# Reshaping a Helical Minibinder Against an HNH Domain-Containing Protein

A lone tryptophan, the only one in the target chain, marks one edge of the site studied here. The target is an HNH domain-containing protein, and the sequence may be one domain of it.

Target sequence: MTDKELDHYNKQQYKKMLAKIKEDSGCVDCGISNHIILDFDHIRDKKYNVSRMIHDGFSWKAIKKEIEKCEVVCANCHRIRTHNRLAG

That tryptophan is W60. Beside it sit two lysines, K61 and K64. The site then runs along a target helix past K16, K20, M17, Q13 and Y9 to a greasy, acidic end formed by M1, L6, D3 and D7.

The binder is a 70-residue helical minibinder.

Starting binder sequence: SEEEEEEDDDDDEEYAEIIDFMVTNDPDYNEEYLVVILKRLSGGSEYVIEIAREYLPPEEFEEVIREIYA

Co-folded model of the target and the binder:
Amino acid sequence: MTDKELDHYNKQQYKKMLAKIKEDSGCVDCGISNHIILDFDHIRDKKYNVSRMIHDGFSWKAIKKEIEKCEVVCANCHRIRTHNRLAG
Amino acid sequence: SEEEEEEDDDDDEEYAEIIDFMVTNDPDYNEEYLVVILKRLSGGSEYVIEIAREYLPPEEFEEVIREIYA
């Protein structure tokens, strides 16, 4: 197995691990647990977009640190939260 | 300090976390990939043996054991 193949399999596992984290949490606002519609919503100190960190080559340790700044919310609740932040 | 940057243990910790997730949650895990990451763990012979025994076919288990005792 080449280094490039190893990197590919690492990234695949990280994607599955993120999906599990989302599913285990469920949306903190409404409780839906289907990871396909769940996002990481930053509640403080956004440094990176979690959804892009795997593709961008971040370590799992770095991804976990960024997730600590997030709550899991579904797309609908995330849109509501975003609206409320802008409306003040 | 540079000793705190003995993050080699952190790399082993990351690989161990991947392994634990994979064998627990992904029944279709790639066995070649599991062999590769088990061989990369630098400090966990007992852990490596236990995982290899339980989660690899006999041929792959023997491959991991040969690497440990080589």
């Amino acid at each position: 197995m080449t280094d490039k193949e190893l990197d590919h399999y690492n990234k695949q596992q990280y994607k599955k691990m993120l999906a599990k984290i989302k599913e285990d949490s469920g949306c903190v606002d409404c409780g839906i647990s289907n990871h396909i519609i769940l996002d990481f919503d930053h509640i403080r100190d956004k440094k990176y977009n979690v959804s892009r960190m795997i593709h961008d080559g971040f370590s799992w340790k770095a991804i976990k640190k960024e997730i600590e700044k997030c709550e899991v919310v579904c797309a609908n609740c995330h849109r509501i939260r975003t609206h409320n932040r802008l409306a003040g | 300090s540079e000793e705190e940057e003995e993050e080699d243990d952190d790399d082993d910790e990351e690989y161990a976390e991947i392994i634990d997730f994979m064998v627990t949650n992904d029944p279709d895990y790639n066995e070649e990939y599991l062999v590769v990451i088990l061989k990369r763990l630098s400090g966990g012979s007992e852990y490596v043996i236990e995982i290899a025994r339980e989660y690899l076919p006999p041929e792959e288990f023997e491959e991991v054991i040969r690497e440990i005792y080589a």

At the start, binder helix 2 lies over the tryptophan and the middle of the site. Binder E14 and E17 work around W60, and F21 rests on K16, M17 and K20. Binder helix 3 covers the far end, where Y33 and V36 meet M1 and L6 and R40 pairs with D3. No binding has been measured for anything below: structures and effects alike are computed. Each mutant is compared with the template, meaning the best design so far.

## 1. D10->E/E14->D/E17->D/Y33->A

The D10->E/E14->D/E17->D/Y33->A mutant is set against the template, and its predicted binding to the target is superior. It becomes the new template. The binder shifts on the target. E10 trades a salt bridge with K61 for a hydrogen bond to Y14, while D11 takes up K61. D14 still bonds to the backbone of K61, and D17 keeps its salt bridge with K64. A33 touches only M1 and Y9, where Y33 also reached L6, N10 and Q13. Losing the bulky tyrosine may make room for the shift, but the four substitutions cannot be credited separately.

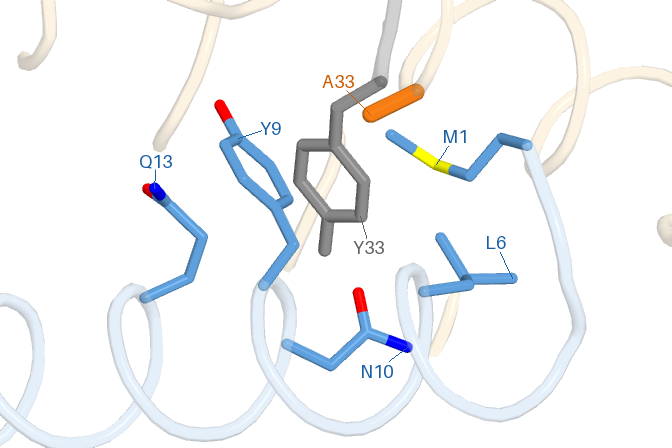
Close-up of Y33->A, with the old side chain in gray, the new one in orange and target residues M1, L6, Y9, N10 and Q13 in blue. Throughout, dashed lines are the polar contacts of just the one model drawn; the description keeps to bonds found in a majority of the models.

## 2. N30->S/A70->Q

N30->S/A70->Q improves predicted binding, and both substitutions join the template. Position 30 lies in the loop before binder helix 3. Its backbone holds a hydrogen bond to target Y9, and the residue rests against that ring, with asparagine and serine alike. Position 70, the last residue of the binder, has no steady contact before or after. The contacts therefore do not explain the gain.

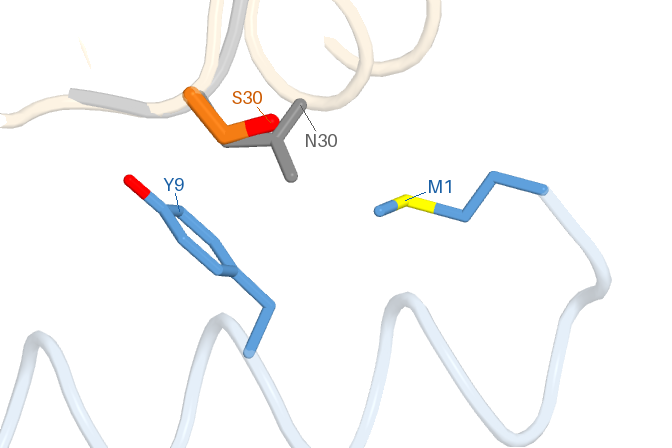
Close-up of N30->S near target residues M1 and Y9.

## 3. V36->L

With the template as the baseline, V36->L raises predicted affinity for the target, and leucine is carried forward. Position 36 is on binder helix 3, facing the greasy end of the site. Valine touches only M1 in the template; leucine touches both M1 and L6. Nearby, binder R40 adds a salt bridge with D7. The likely reason is size: the larger hydrophobic side chain covers more of a hydrophobic patch.

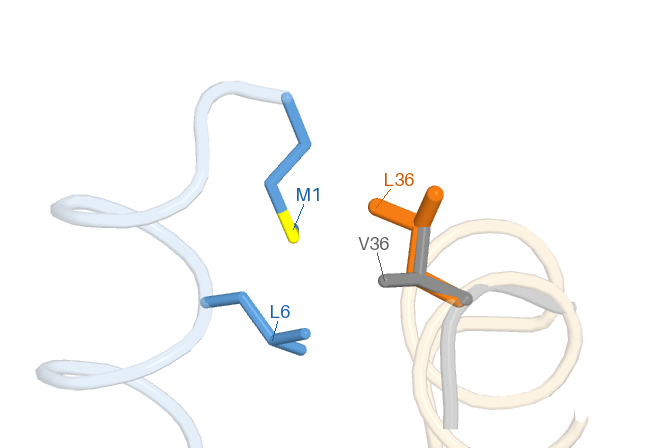
Close-up of V36->L beside target residues M1 and L6.

## 4. Y15->K/S30->V

The Y15->K/S30->V mutant is set against the template, and its modelled binding is far inferior. The template stays. In it, Y15 on helix 2 only grazes target N10, while S30 rests on Y9 and offers its backbone hydrogen bond. The mutant's placement on the target is too uncertain to read new contacts from. Swapping an aromatic residue for a charged one, or a small polar one for a greasy one, may be at fault, and the pair cannot be untangled.

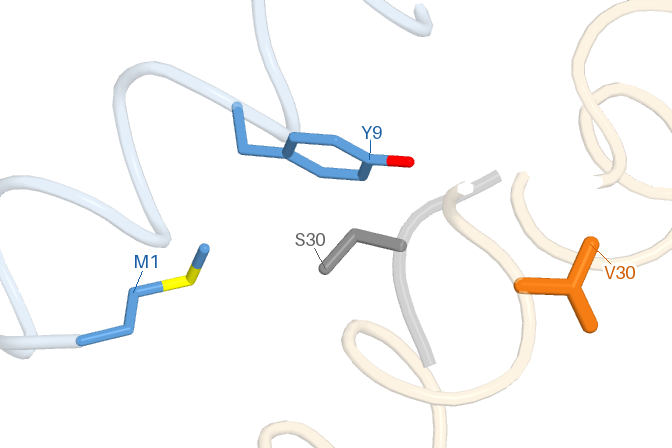
Close-up of S30->V laid onto the earlier design's pose, with target residues M1 and Y9.

## 5. E5->P/E6->D/D17->N/E32->N

E5->P/E6->D/D17->N/E32->N greatly weakens predicted binding, so the template is unchanged. E5 and E6, on binder helix 1, have no steady target contact. D17 packs on W60 and forms a salt bridge with K64; E32 reaches the backbone of M1. No dependable pose emerges for the mutant. Asparagine carries no charge, so the loss of the K64 salt bridge is one plausible cause, though proline in a helix is another disturbance.

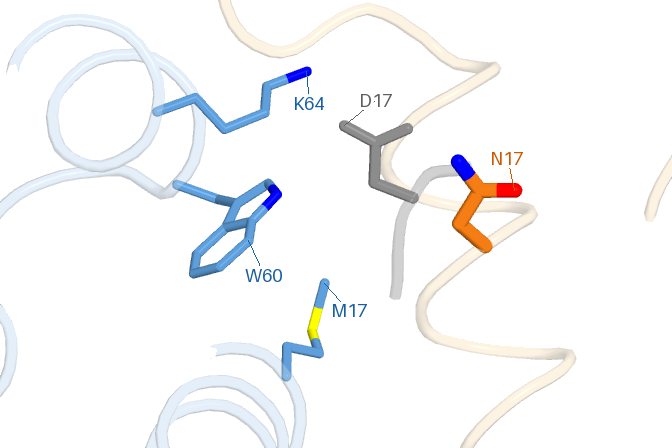
Close-up of D17->N laid onto the earlier design's pose, with target residues M17, W60 and K64.

## 6. D9->N/R40->S

With the template as the baseline, D9->N/R40->S sharply lowers predicted affinity for the target, and neither substitution is kept. D9 gives a backbone hydrogen bond to K61 at one edge of the site. At the other, R40 pairs with D3 and D7 and lies against L6. The mutant's position is not predicted with confidence. Serine is short and uncharged, so it probably cannot replace arginine's pairing with two acids, but D9->N may contribute too.

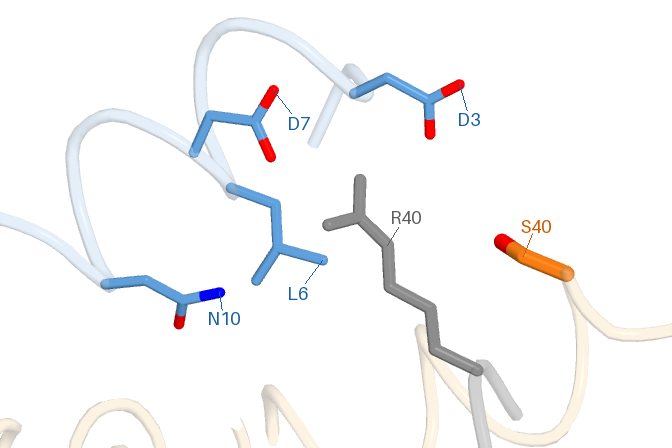
Close-up of R40->S laid onto the earlier design's pose, with target residues D3, L6, D7 and N10.

## 7. D28->G

The D28->G mutant is set against the template, and its predicted binding is found to be far inferior. Aspartate stays. This loop residue sits between binder helices 2 and 3 and makes no steady contact with the target in either version. The changes appear elsewhere: D9 loses its backbone hydrogen bond to K61, and D14 loses its salt bridge with the same lysine. Glycine is the most flexible residue, so a looser loop may upset how the binder sits.

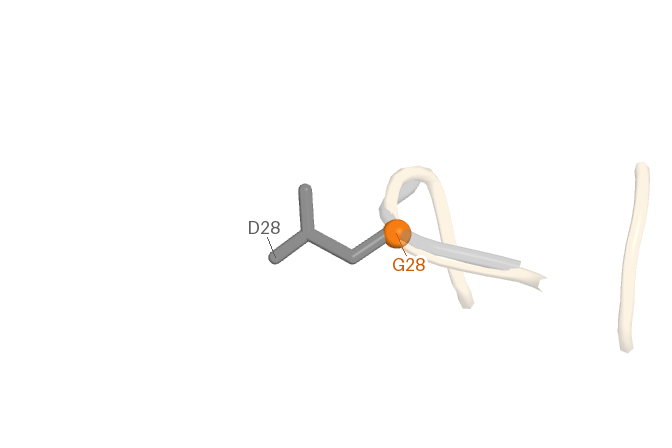
Close-up of D28->G, where no target residue is close enough to be drawn.

## 8. E32->Q

E32->Q weakens binding in the prediction, and glutamate is retained. E32 stands on helix 3 of the binder, where its side chain forms a hydrogen bond to the backbone of target M1 and packs on that residue. Glutamine still packs on M1, but the hydrogen bond is gone. The two side chains are nearly the same size, so the lost negative charge is the likeliest difference that matters.

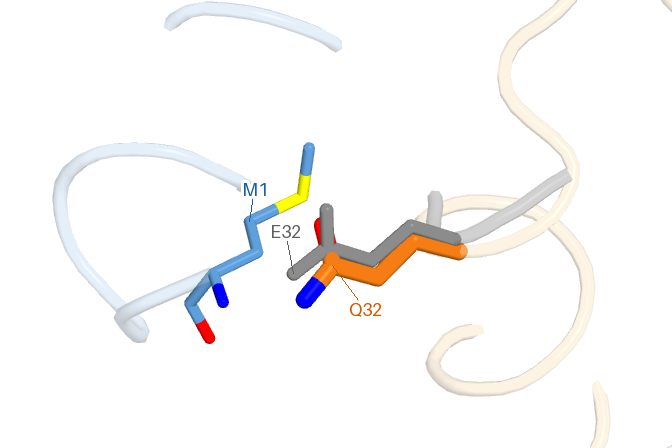
Close-up of E32->Q beside target residue M1.

## 9. D14->E/E32->D

With the template as the baseline, D14->E/E32->D lowers computed affinity for the target by a wide margin. The template keeps both original acids. D14 packs on W60 and K61, bonds to the backbone of K61 and forms a salt bridge with its side chain; E32 serves M1. Charge is preserved at both positions, so side-chain length is the plain difference. No trustworthy pose shows which change does the harm.

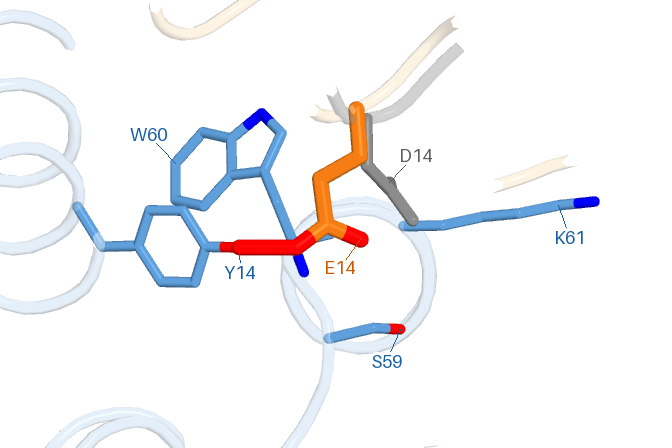
Close-up of D14->E near target residues Y14, S59, W60 and K61.

## 10. E32->I/R40->H

The E32->I/R40->H mutant is set against the template, and its predicted binding is far inferior; nothing is carried forward. Both positions lie on binder helix 3. E32 bonds to the M1 backbone, and R40 bridges D3 and D7. The mutant cannot be placed reliably. Isoleucine has neither charge nor hydrogen-bonding groups in its side chain, which plausibly costs the M1 contact, while histidine is shorter than arginine and less dependably charged.

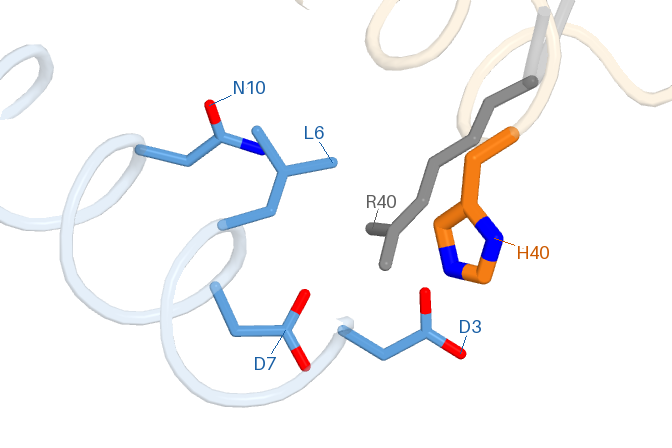
Close-up of R40->H laid onto the earlier design's pose, with target residues D3, L6, D7 and N10.

## 11. F21->Y/A33->W

F21->Y/A33->W strongly weakens predicted binding, and the template holds. F21, on binder helix 2, packs on K16, M17 and K20. A33, on helix 3, is a small residue against M1 and Y9. The modelled arrangement of the mutant is uncertain. Tryptophan is far larger than alanine, so crowding is a reasonable suspicion, but the hydroxyl added at position 21 cannot be cleared.

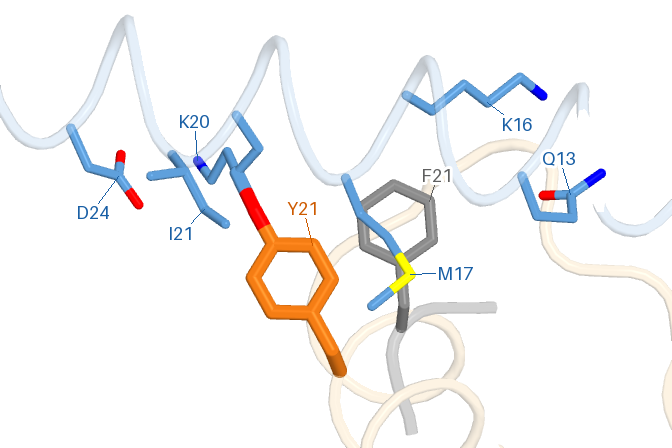
Close-up of F21->Y with target residues Q13, K16, M17, K20, I21 and D24.

## 12. E5->W/E6->Q/D26->E/L36->V

With the template as the baseline, E5->W/E6->Q/D26->E/L36->V is expected to lower affinity for the target severely. All four are dropped. E5 and E6 lack steady target contacts, whereas loop residue D26 bonds to Q13 and forms a salt bridge with K16, and L36 covers M1 and L6. The new contacts cannot be read with confidence. L36->V undoes a substitution that helps on its own, so it may account for part of the loss.

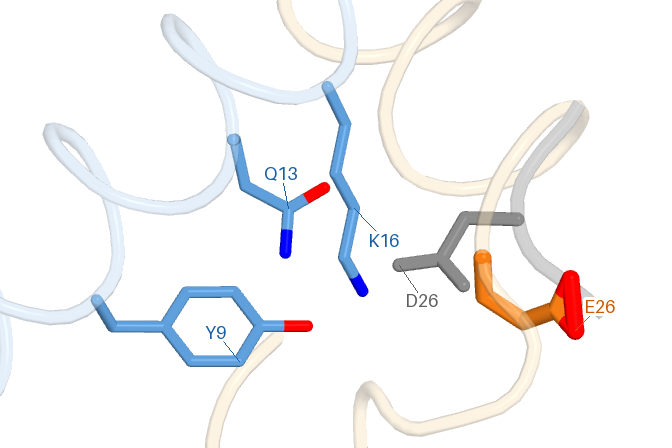
Close-up of D26->E laid onto the earlier design's pose, with target residues Y9, Q13 and K16.

## 13. D17->E/I37->L

The D17->E/I37->L mutant is set against the template, and its predicted binding is indistinguishable. The template is left as it is. E17 keeps the salt bridge with K64 and the packing on W60, and adds a hydrogen bond to W60. Meanwhile binder E13 loses its own salt bridge with K64. L37 on helix 3 packs on L6 just as isoleucine does. The gains and losses may simply offset each other.

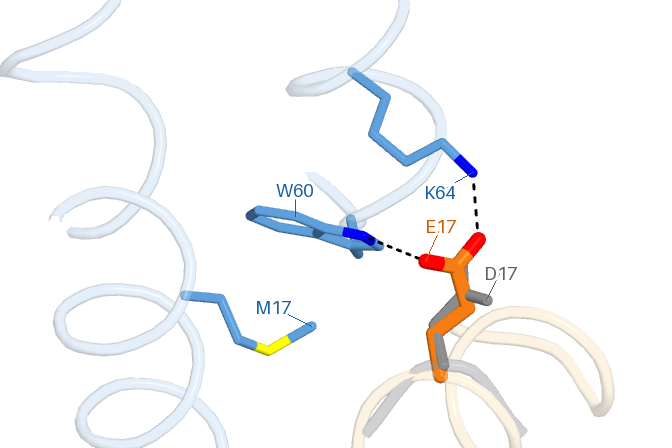
Close-up of D17->E near target residues M17, W60 and K64.

## 14. I18->L

I18->L has no effect on predicted binding, and isoleucine remains in the template. Position 18 is on binder helix 2, against the middle of the target helix. Both side chains pack on N10, Q13 and Y14. They are hydrophobic and equal in size, differing only in branching, which probably explains the even result.

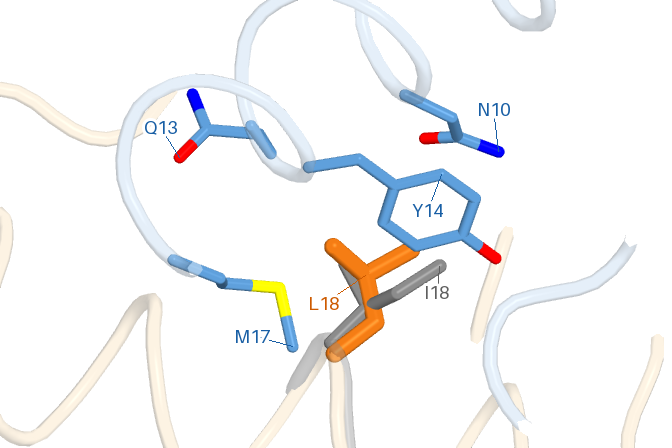
Close-up of I18->L with target residues N10, Q13, Y14 and M17.

## 15. Y29->D/R40->K

With the template as the baseline, Y29->D/R40->K markedly lowers predicted affinity for the target, and both substitutions are discarded. Loop residue Y29 only brushes target Y9; R40 pairs with D3 and D7 and packs on L6. The mutant has no well-defined pose. Lysine keeps the positive charge, so charge loss at position 40 cannot be the explanation here. The aspartate at position 29 may matter as much.

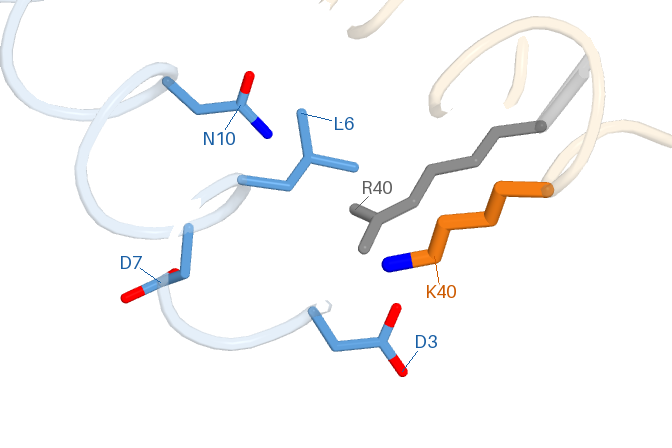
Close-up of R40->K with target residues D3, L6, D7 and N10.

## 16. E5->V

The E5->V mutant is set against the template, and its predicted binding is indistinguishable. Glutamate stays. E5 on binder helix 1 has no steady target contact; valine makes only a faint one with Y48, and neighboring E6 gains a salt bridge with K47. These additions lie outside the main site and seem to bring no net benefit.

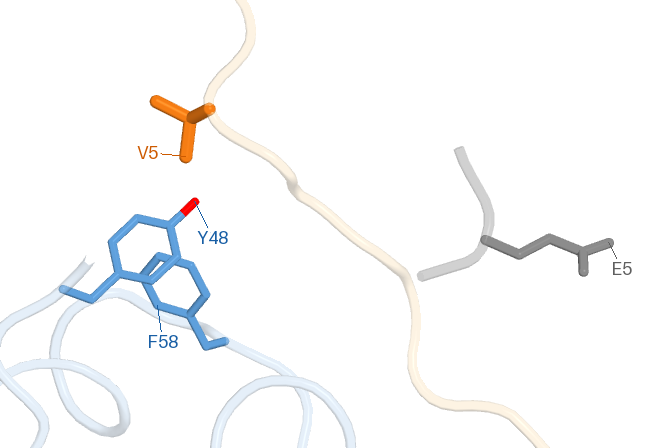
Close-up of E5->V, with the old binder laid onto the new pose and target residues Y48 and F58.

## 17. D14->F/S30->E

D14->F/S30->E is predicted to weaken binding heavily, and the template survives unchanged. D14 packs on W60 and K61 and holds K61 through a hydrogen bond and a salt bridge. S30 sits on Y9. The mutant's pose is unclear. Phenylalanine has no charge to offer a lysine, which likely hurts, but the larger, charged residue at position 30 could also be responsible.

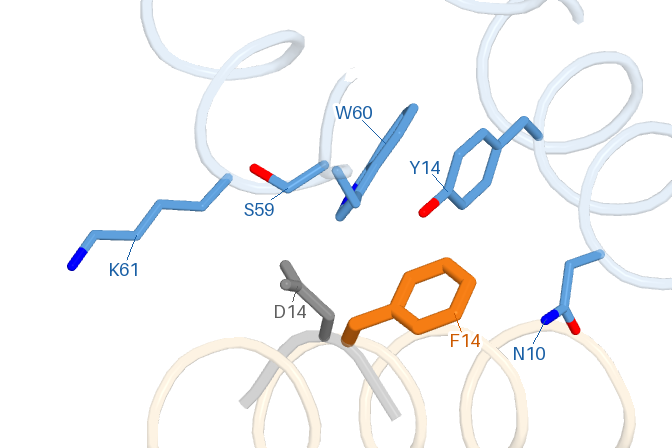
Close-up of D14->F with target residues N10, Y14, S59, W60 and K61.

## 18. I18->L/E60->L

With the template as the baseline, I18->L/E60->L raises predicted affinity for the target, and both leucines are carried forward. L18 makes the same contacts with N10, Q13 and Y14 as isoleucine. Position 60, on binder helix 5, has no steady target contact before or after. Since I18->L alone is neutral, the gain appears to need E60->L, by itself or in combination. The contacts do not show how.

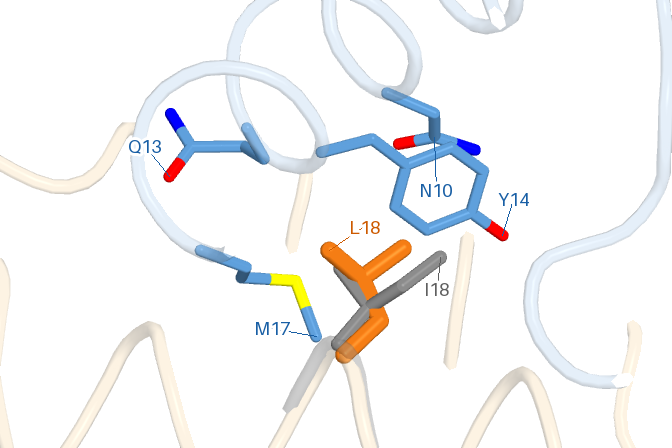
Close-up of I18->L, made alongside E60->L, with target residues N10, Q13, Y14 and M17.

## 19. I37->N/E54->K

The I37->N/E54->K mutant is set against the template, and its modelled binding is indistinguishable, so neither substitution is adopted. N37 still packs on L6 and gains a hydrogen bond to N10. Position 54, on binder helix 4, has no steady target contact either way. The new polar contact may only make up for the less greasy side chain.

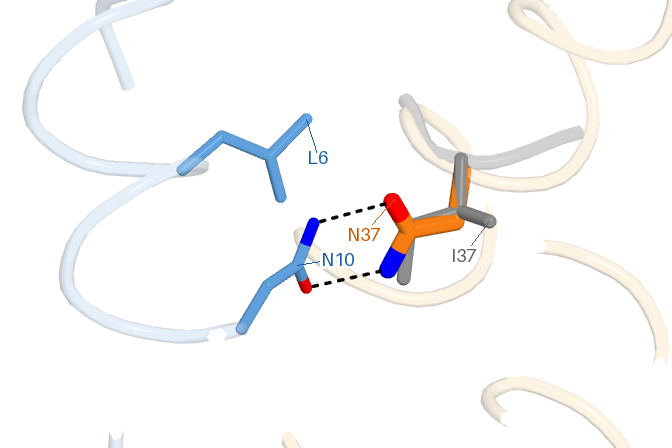
Close-up of I37->N with target residues L6 and N10.

## The final design

The best design overall is the template formed by I18->L/E60->L. Its predicted binding is far stronger than that of the starting binder, and its interface is modelled with confidence.

Final binder sequence: SEEEEEEDDEDDEDYADLIDFMVTNDPDYSEEALVLILKRLSGGSEYVIEIAREYLPPELFEEVIREIYQ

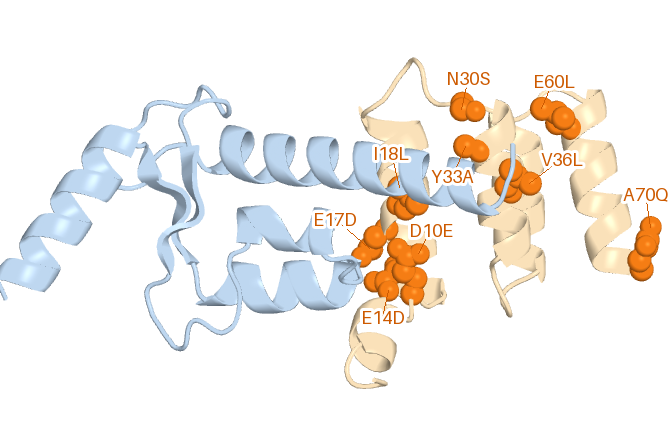
The whole final complex, with the target in pale blue, the binder in pale orange and the side chains that differ from the start as orange spheres.

## What this target wants from a binder

The predictions favor acids facing the lysines beside W60. Aspartate at binder position 14 meets K61; glutamate and phenylalanine appear there only in losing pairs. Position 17 accepts aspartate or glutamate near K64, while asparagine fares badly in company. D26 fills a similar role at K16.

At the other end, position 32 favors glutamate: glutamine alone is worse, and the other replacements fail alongside other substitutions. R40 suits the acids D3 and D7. Serine, histidine and lysine all appear in much weaker mutants, though never alone.

Between these ends, the predictions favor hydrophobic contact: F21 over M17 and the lysines, leucine or isoleucine at 18, and leucine at 36, with its clear advantage over valine. Position 37 tolerates isoleucine, leucine or asparagine. Small residues at 30 and 33 sit well near Y9, and bulk there looks risky but is untested in isolation.

Finally, residues away from the target still count. Glycine at position 28 is best avoided, and the E60->L result suggests that distant positions deserve attention even when the contacts offer no explanation.